# Minibinder variants against an addiction module antitoxin

The target was an addiction module antitoxin from Gammaproteobacteria.

Target sequence: MKSVPFKTSDHLKTRKDIVAYLNAALEDGEPAVLLEALRNVAQAKGGIAALAKTAGVSRESLYRTLSRRGNPKIDTVMALLRAMGLKLSIDQRKAA

Starting binder: SEEEYKKYMFAFNDIKSEAEMLIEAIKEAEDLEELAKLEEAAKEVIAEIDELIEKYKELVTEDELKQLEEAKKELIDAIEERRKELKKIIAENN

Backbone model:
């Protein structure tokens, strides 16, 4: 992922782009990468305050959930994805 | 090493993204109680920035250091600006 000062959210305009971006973050396997990706998607979809309202949580709680030290429960991740108009799905990976 | 540099660059961009998210939350705080919780979070982020600078002092460029110092300043300024706004609202309602 490019880590320059311009906004990644400017490149997350379609649902297809957002899905590909989040799936790429999941391929990395590190939770911190997924958390950063979720922050960028939140920015692309109207910001942290709008997401907090849609998800029915406080802004402070959502900040801590998506912070560098966040470790959200799976039901929290599923609720955030739903608020973003997304769902989890399972794909088969290549054989090791 | 290239591996250490990659770790630093991720940490640098990650903490800036976190700071930007927190600044947005601070600017939208609806009352002084919410702002106080966000101020505590801001103190934690400022400490994390200081820790990152020290941990990676051999890799941090002058420009990157300037950006990290500016992020800390922006957090402090956002808190003070929002505090003033909320106190004015409270005064007008009394």
């Amino acid at each position: 992922m490019k880590s320059v000062p311009f906004k990644t959210s400017d490149h997350l305009k379609t649902r297809k782009d957002i899905v590909a971006y989040l799936n790429a973050a999941l391929e990395d396997g590190e939770p911190a990468v997924l958390l950063e990706a979720l922050r960028n998607v939140a920015q692309a979809k109207g910001g942290i305050a709008a997401l907090a309202k849609t998800a029915g949580v406080s802004r402070e709680s959502l900040y801590r959930t998506l912070s560098r030290r966040g470790n959200p429960k799976i039901d929290t991740v599923m609720a955030l994805l739903r608020a973003m108009g997304l769902k989890l799905s399972i794909d088969q990976r290549k054989a090791a | 090493s290239e591996e250490e540099y990659k770790k630093y660059m991720f940490a640098f961009n990650d903490i800036k993204s976190e700071a930007e998210m927190l600044i947005e939350a601070i600017k939208e705080a609806e009352d002084l109680e919410e702002l106080a919780k966000l101020e505590e979070a801001a103190k934690e982020v400022i400490a994390e920035i200081d820790e990152l600078i020290e941990k990676y002092k051999e890799l941090v460029t002058e420009d990157e250091l300037k950006q990290l110092e500016e992020a800390k300043k922006e957090l402090i300024d956002a808190i003070e600006e929002r505090r003033k706004e909320l106190k004015k609202i409270i005064a007008e309602n009394n």

All structures and outcomes here were computed predictions, and none was measured at the bench.

## Helix 1 and the surface around target R39 and Y63

The first variant combined binder swaps D14->N, S17->D, E20->A and M21->D. D14 had formed salt bridges with target R39 and R68, S17 had hydrogen-bonded to R39, and M21 had nestled among R39, I48, Y63 and L66. E20 had no steady partner. The variant was predicted to perform worse than the starting sequence, which remained the working design. No reliable pose emerged. Putting a charge into methionine's largely hydrophobic site was one plausible cause.

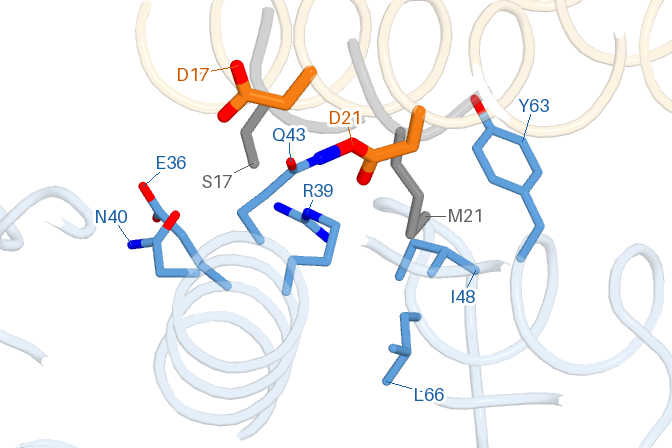
Binder swaps M21->D and S17->D near target R39, I48, Y63 and L66, with old side chains gray, new ones orange and target residues blue. Each close-up shows one of several predicted models, with close polar atoms joined by dashes; the text counts only contacts that most of the models share.

Next came F10->I, M21->I, L22->W and E44->W. F10 had rested on target A32 and V33, M21 and L22 had both touched Y63, and E44 had paired with R64. With the working design as the baseline, these swaps lowered predicted affinity. The binder could not be placed confidently, perhaps because hydrophobic side chains of different shapes fitted these sites poorly.

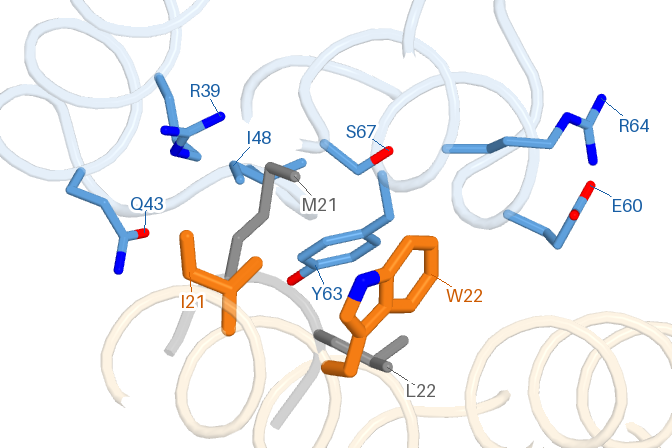
M21->I and L22->W near target R39, I48 and Y63.

F10->I was also tried with E18->A, A41->L and E48->F. E18 had hydrogen-bonded to target Y63 and the R68 backbone while pairing with R68's charge. A41 had touched Y63, and E48 had bridged R68 and R69. The modelled result was weaker binding, with no trustworthy pose. Removing two acids from an arginine-rich patch may have contributed.

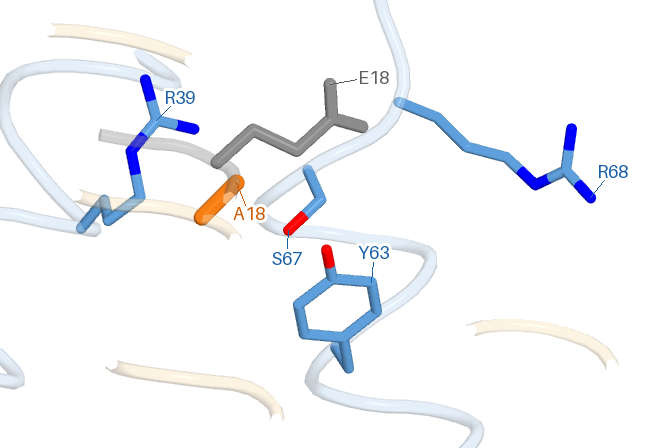
E18->A with target R39, Y63, S67 and R68.

## The flanks near target R59 and Q43

E34->L, L38->K and V45->I altered helix 2, where E34 had paired with target R59, L38 had lain against E60 and V45 had grazed Y63. This form was predicted to perform worse than the working design, and its placement was uncertain. Any attraction between lysine and target E60 apparently failed to offset the other changes.

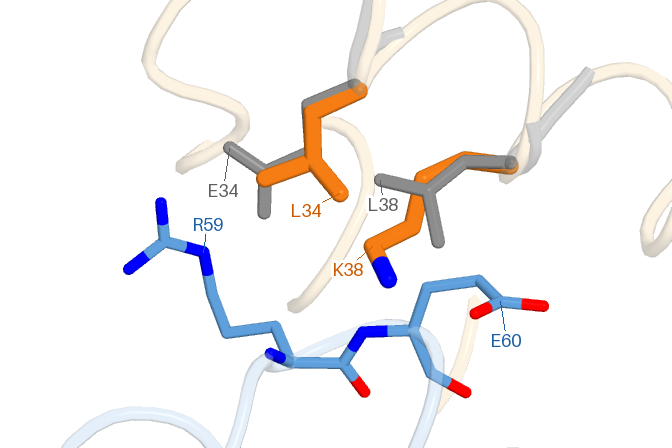
L38->K and E34->L overlaid on the working design's pose, with target R59 and E60.

Another variant carried I15->V, E28->K, E34->Q and E51->R. I15 had leaned on target R68, E28 on A49 and R59, E34 had paired with R59, and E51 had brushed R69. Computed affinity fell below the baseline, and no dependable pose was found. Two acids beside target arginines had become bases, making repulsion a reasonable suspect.

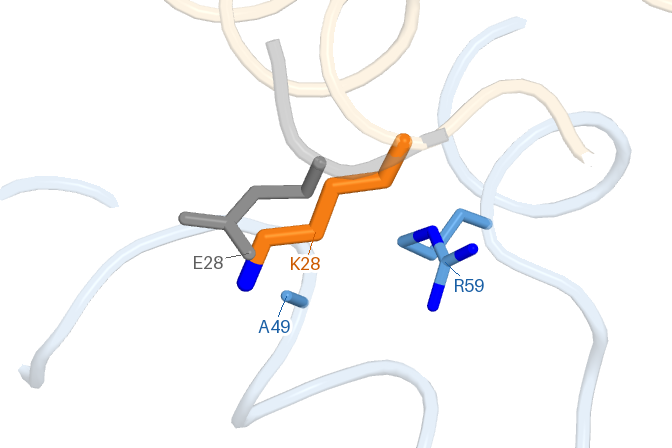
E28->K beside target A49 and R59.

N13->Y, E20->T and E24->Q followed. N13 had only skimmed target E36, E20 had no regular contact, and E24 had sat against G47 and I48, hydrogen-bonding to the I48 backbone. This variant was predicted to bind better and became the working design. Y13 reached target K2, while T20 and Q24 made only glancing contacts around Q43. The tyrosine ring may have extended the interface, although no swap could be credited alone.

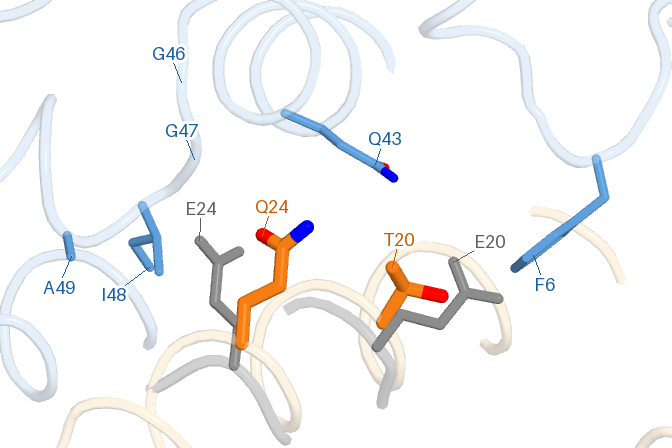
E24->Q and E20->T near target Q43, G47 and I48.

The next set was D14->A, E28->S, A41->H and E69->D. D14 had bridged target R39 and R68, E28 had contacted A49 and R59, A41 had touched Y63, and E69 had no steady contact. Against the target, this form outperformed the working design in the prediction, and all four swaps were kept.

A14 gave up the salt bridges but retained a backbone hydrogen bond to target R39 and contact with R68. S28 added a hydrogen bond to R59. H41 hydrogen-bonded to E60 and lay against Y63 and R64, while D69 stayed unengaged. Elsewhere, binder S17 traded target N40 for E36, E18 regained its salt bridge to R68, Q24 bonded to the I48 backbone, and E44 lost R64. The new hydrogen bonds may have outweighed the lost charge pairs.

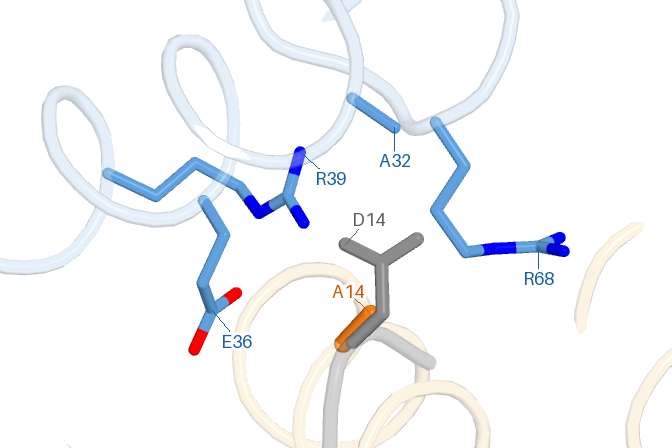
D14->A among target E36, R39 and R68.

## Side chains facing target I48 and R68

A25->E was tested alone, at an alanine that had lightly touched target I48 and R59. It sharply lowered predicted affinity relative to the working design and left no credible pose. Despite the nearby arginine, the site probably lacked room for a long, charged side chain.

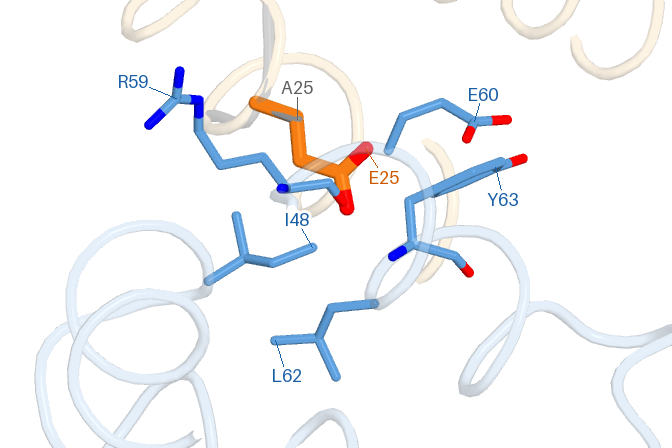
A25->E overlaid on the working design's pose, with target I48, R59 and Y63.

L22->A, A25->V and E48->D came together. L22 had rested on target Y63, A25 had grazed I48 and R59, and E48 had bridged R68 and R69. Modelled binding was much weaker, without a settled pose. Valine may also have crowded position 25, though lost leucine packing or the shorter acid could have mattered as much.

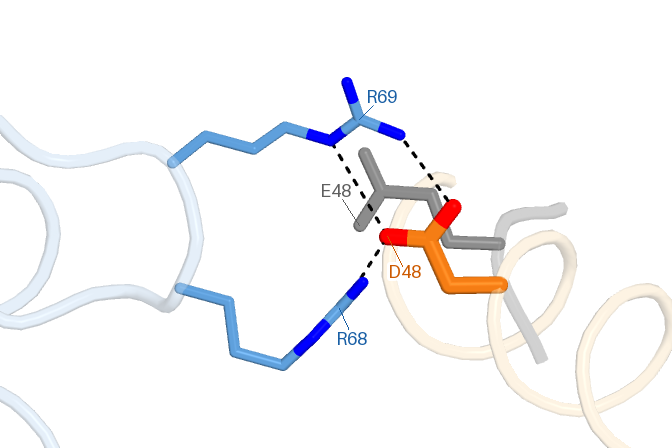
E48->D beside target R68 and R69.

Another variant combined F10->I, Q24->E and E30->A. F10 had covered target M1, A32, V33 and E36, Q24 had hydrogen-bonded to Q43 and the I48 backbone, and E30 had paired with R59. It was predicted to perform worse than the working design. I10 lost steady contact, E24 and A30 only brushed the target, and binder S17 let go of target E36. Binder A25 settled against I48 and E34 gained bonds to the R59 and E60 backbone, but these apparently did not repay the lost aromatic packing and salt bridge.

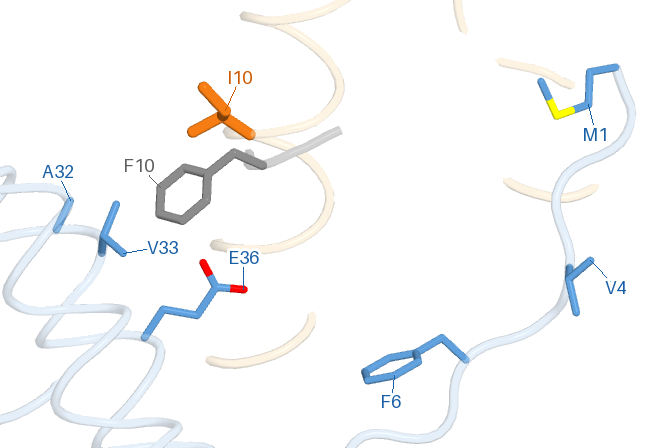
F10->I near target M1, A32, V33 and E36.

E18->R changed only the glutamate that had engaged target Y63, S67 and R68. Predicted affinity dropped far below the baseline, and no convincing pose remained. The reversal probably replaced attraction to R68 with repulsion and disrupted the surrounding hydrogen bonds.

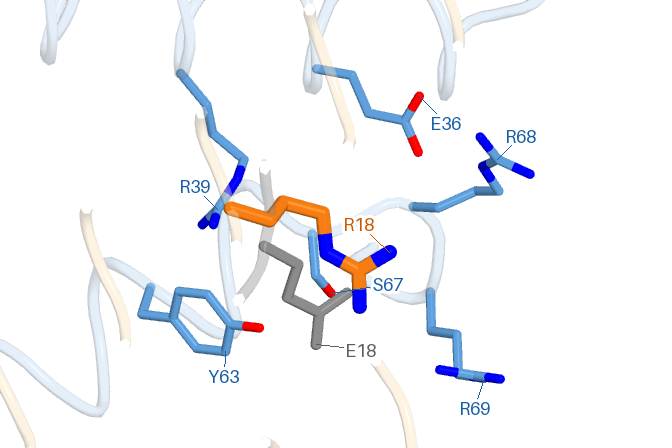
E18->R among target R39, Y63, S67 and R68.

## Polar contacts along both helices and the loop

S17->N, T20->I, E30->Q and K37->F were combined. S17 had hydrogen-bonded to target E36 and R39, T20 had skimmed Q43, E30 had paired with R59, and K37 had lain against E60. The variant was expected to bind much more weakly and could not be positioned reliably. Asparagine may have fitted serine's site poorly, and glutamine could not keep the salt bridge.

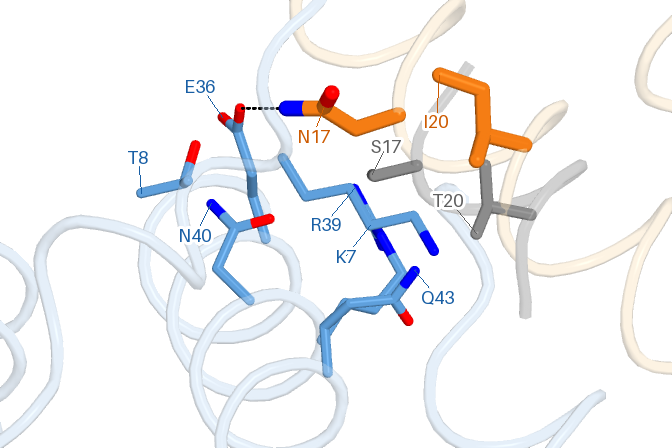
S17->N and T20->I near target E36, R39, N40 and Q43.

E18->R was then joined by E3->D, L22->F and E34->D. E3 had no steady partner, E18 had held target Y63 and R68, L22 had touched Y63, and E34 had paired with R59. This form performed far worse than the working design in the prediction, with no secure pose. E18->R had been very costly alone, so little could be inferred about its companions.

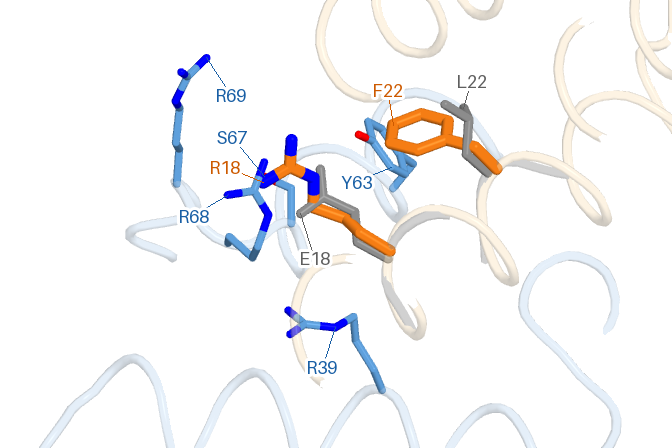
E18->R and L22->F overlaid on the working design's pose, with target R39, Y63 and R68.

Q24->E was tried by itself, replacing the glutamine that had hydrogen-bonded to target Q43 and the I48 backbone. It raised predicted affinity over the baseline and entered the working design. E24 kept only the Q43 bond, while binder A25 settled against target I48, so the gain may have come from closer packing. Restoring this starting residue suggested that E24->Q had not driven the earlier improvement. It also pointed to F10->I, E30->A or both as the liability when they accompanied Q24->E.

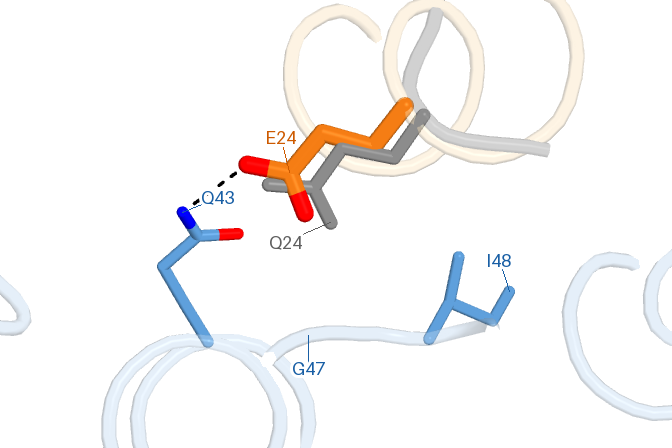
Q24->E with target Q43, G47 and I48.

Next were S17->D, M21->D, S28->E and H41->L. S17 had bonded to target E36 and R39, M21 had filled the site beside I48, Y63 and L66, S28 had bonded to R59, and H41 to E60. Computed binding was far weaker, and the pose was unresolved. Burying an acid at 21 was again suspect, as was placing one near target E36.

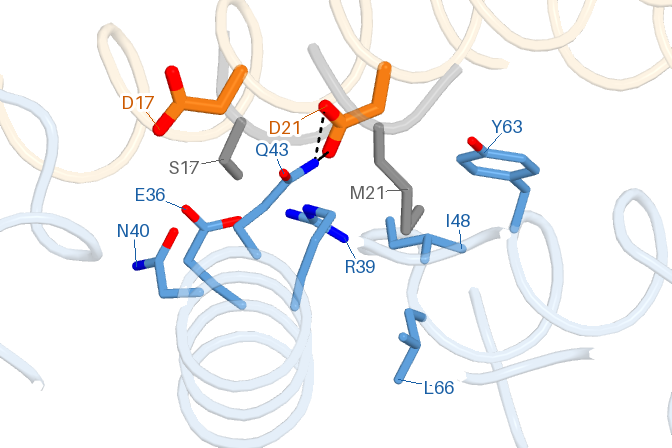
M21->D and S17->D near target E36, R39, I48, Y63 and L66.

T20->N accompanied the loop swaps A29->D and E30->Q. T20 had brushed target Q43, A29 had brushed R59, and E30 had formed a salt bridge with R59. The variant was predicted to perform worse than the working design. N20 and D29 found no steady partners, and Q30 only grazed R59. Binder E34 shifted from target R59 to E60, and Y13 lost its contact with target F6. Losing both salt bridges to R59 was a likely cost.

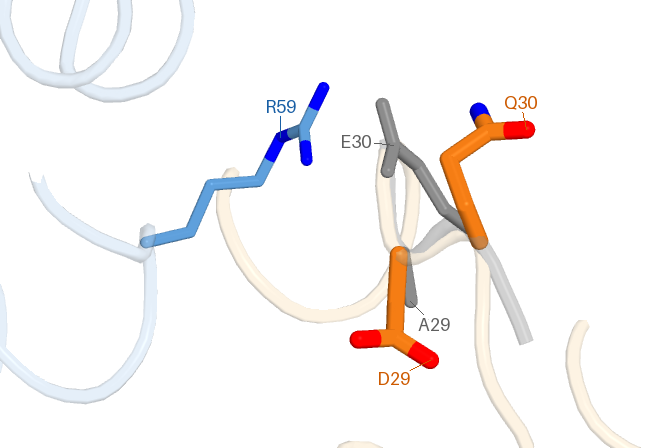
E30->Q and A29->D beside target R59.

K7->M, A14->Y, S17->N and L38->K formed another variant. K7 had no regular contact, A14 had sat against target R39 and R68, S17 had bonded to E36 and R39, and L38 had touched E60. These swaps greatly lowered predicted affinity from the baseline and yielded no reliable pose. Tyrosine may have been too bulky at 14, but its effect was not isolated.

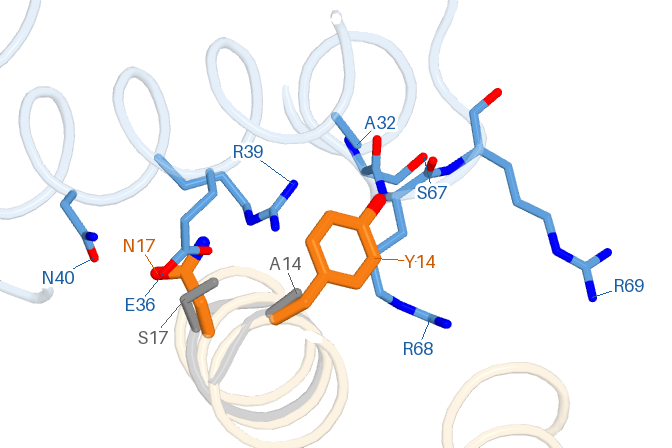
A14->Y and S17->N overlaid on the working design's pose, with target E36, R39 and R68.

## The whole interface

The best design carried N13->Y, D14->A, E20->T, E28->S, A41->H and E69->D, with position 24 back at glutamate. It was predicted to bind far better than the starting binder, through a confidently modelled interface.

Final binder: SEEEYKKYMFAFYAIKSEATMLIEAIKSAEDLEELAKLEEHAKEVIAEIDELIEKYKELVTEDELKQLDEAKKELIDAIEERRKELKKIIAENN

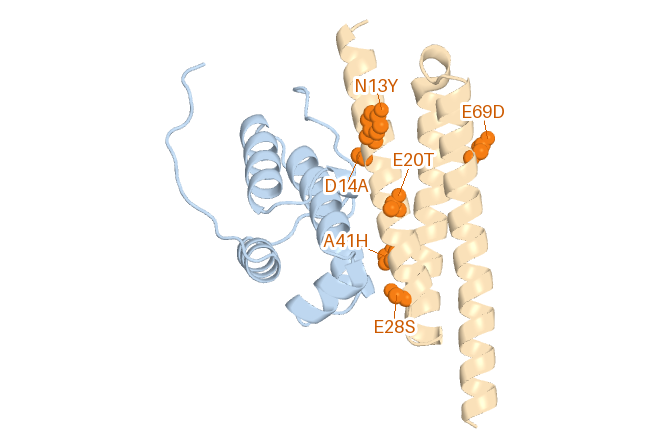
The final complex, with the target pale blue, the binder pale orange and side chains that differ from the start as orange spheres.

The predictions favored a hydrophobic center, with binder M21 and L22 against target Y63 and a small A25 against I48. Around it they favored acids facing arginines: binder E18 and E48 at target R68, and E30 and E34 at R59. Aromatic F10 and Y13 covered one end, compact A14 and S17 fitted beside target R39, and E24, S28 and H41 hydrogen-bonded to target Q43, R59 and E60, respectively.

Single swaps gave the firmest guidance: prefer glutamate to glutamine at binder position 24, and avoid arginine at 18 and glutamate at 25. Combined swaps argued more tentatively against an acid at 21, isoleucine at 10, larger side chains at 17 and removing the acids that face target R59.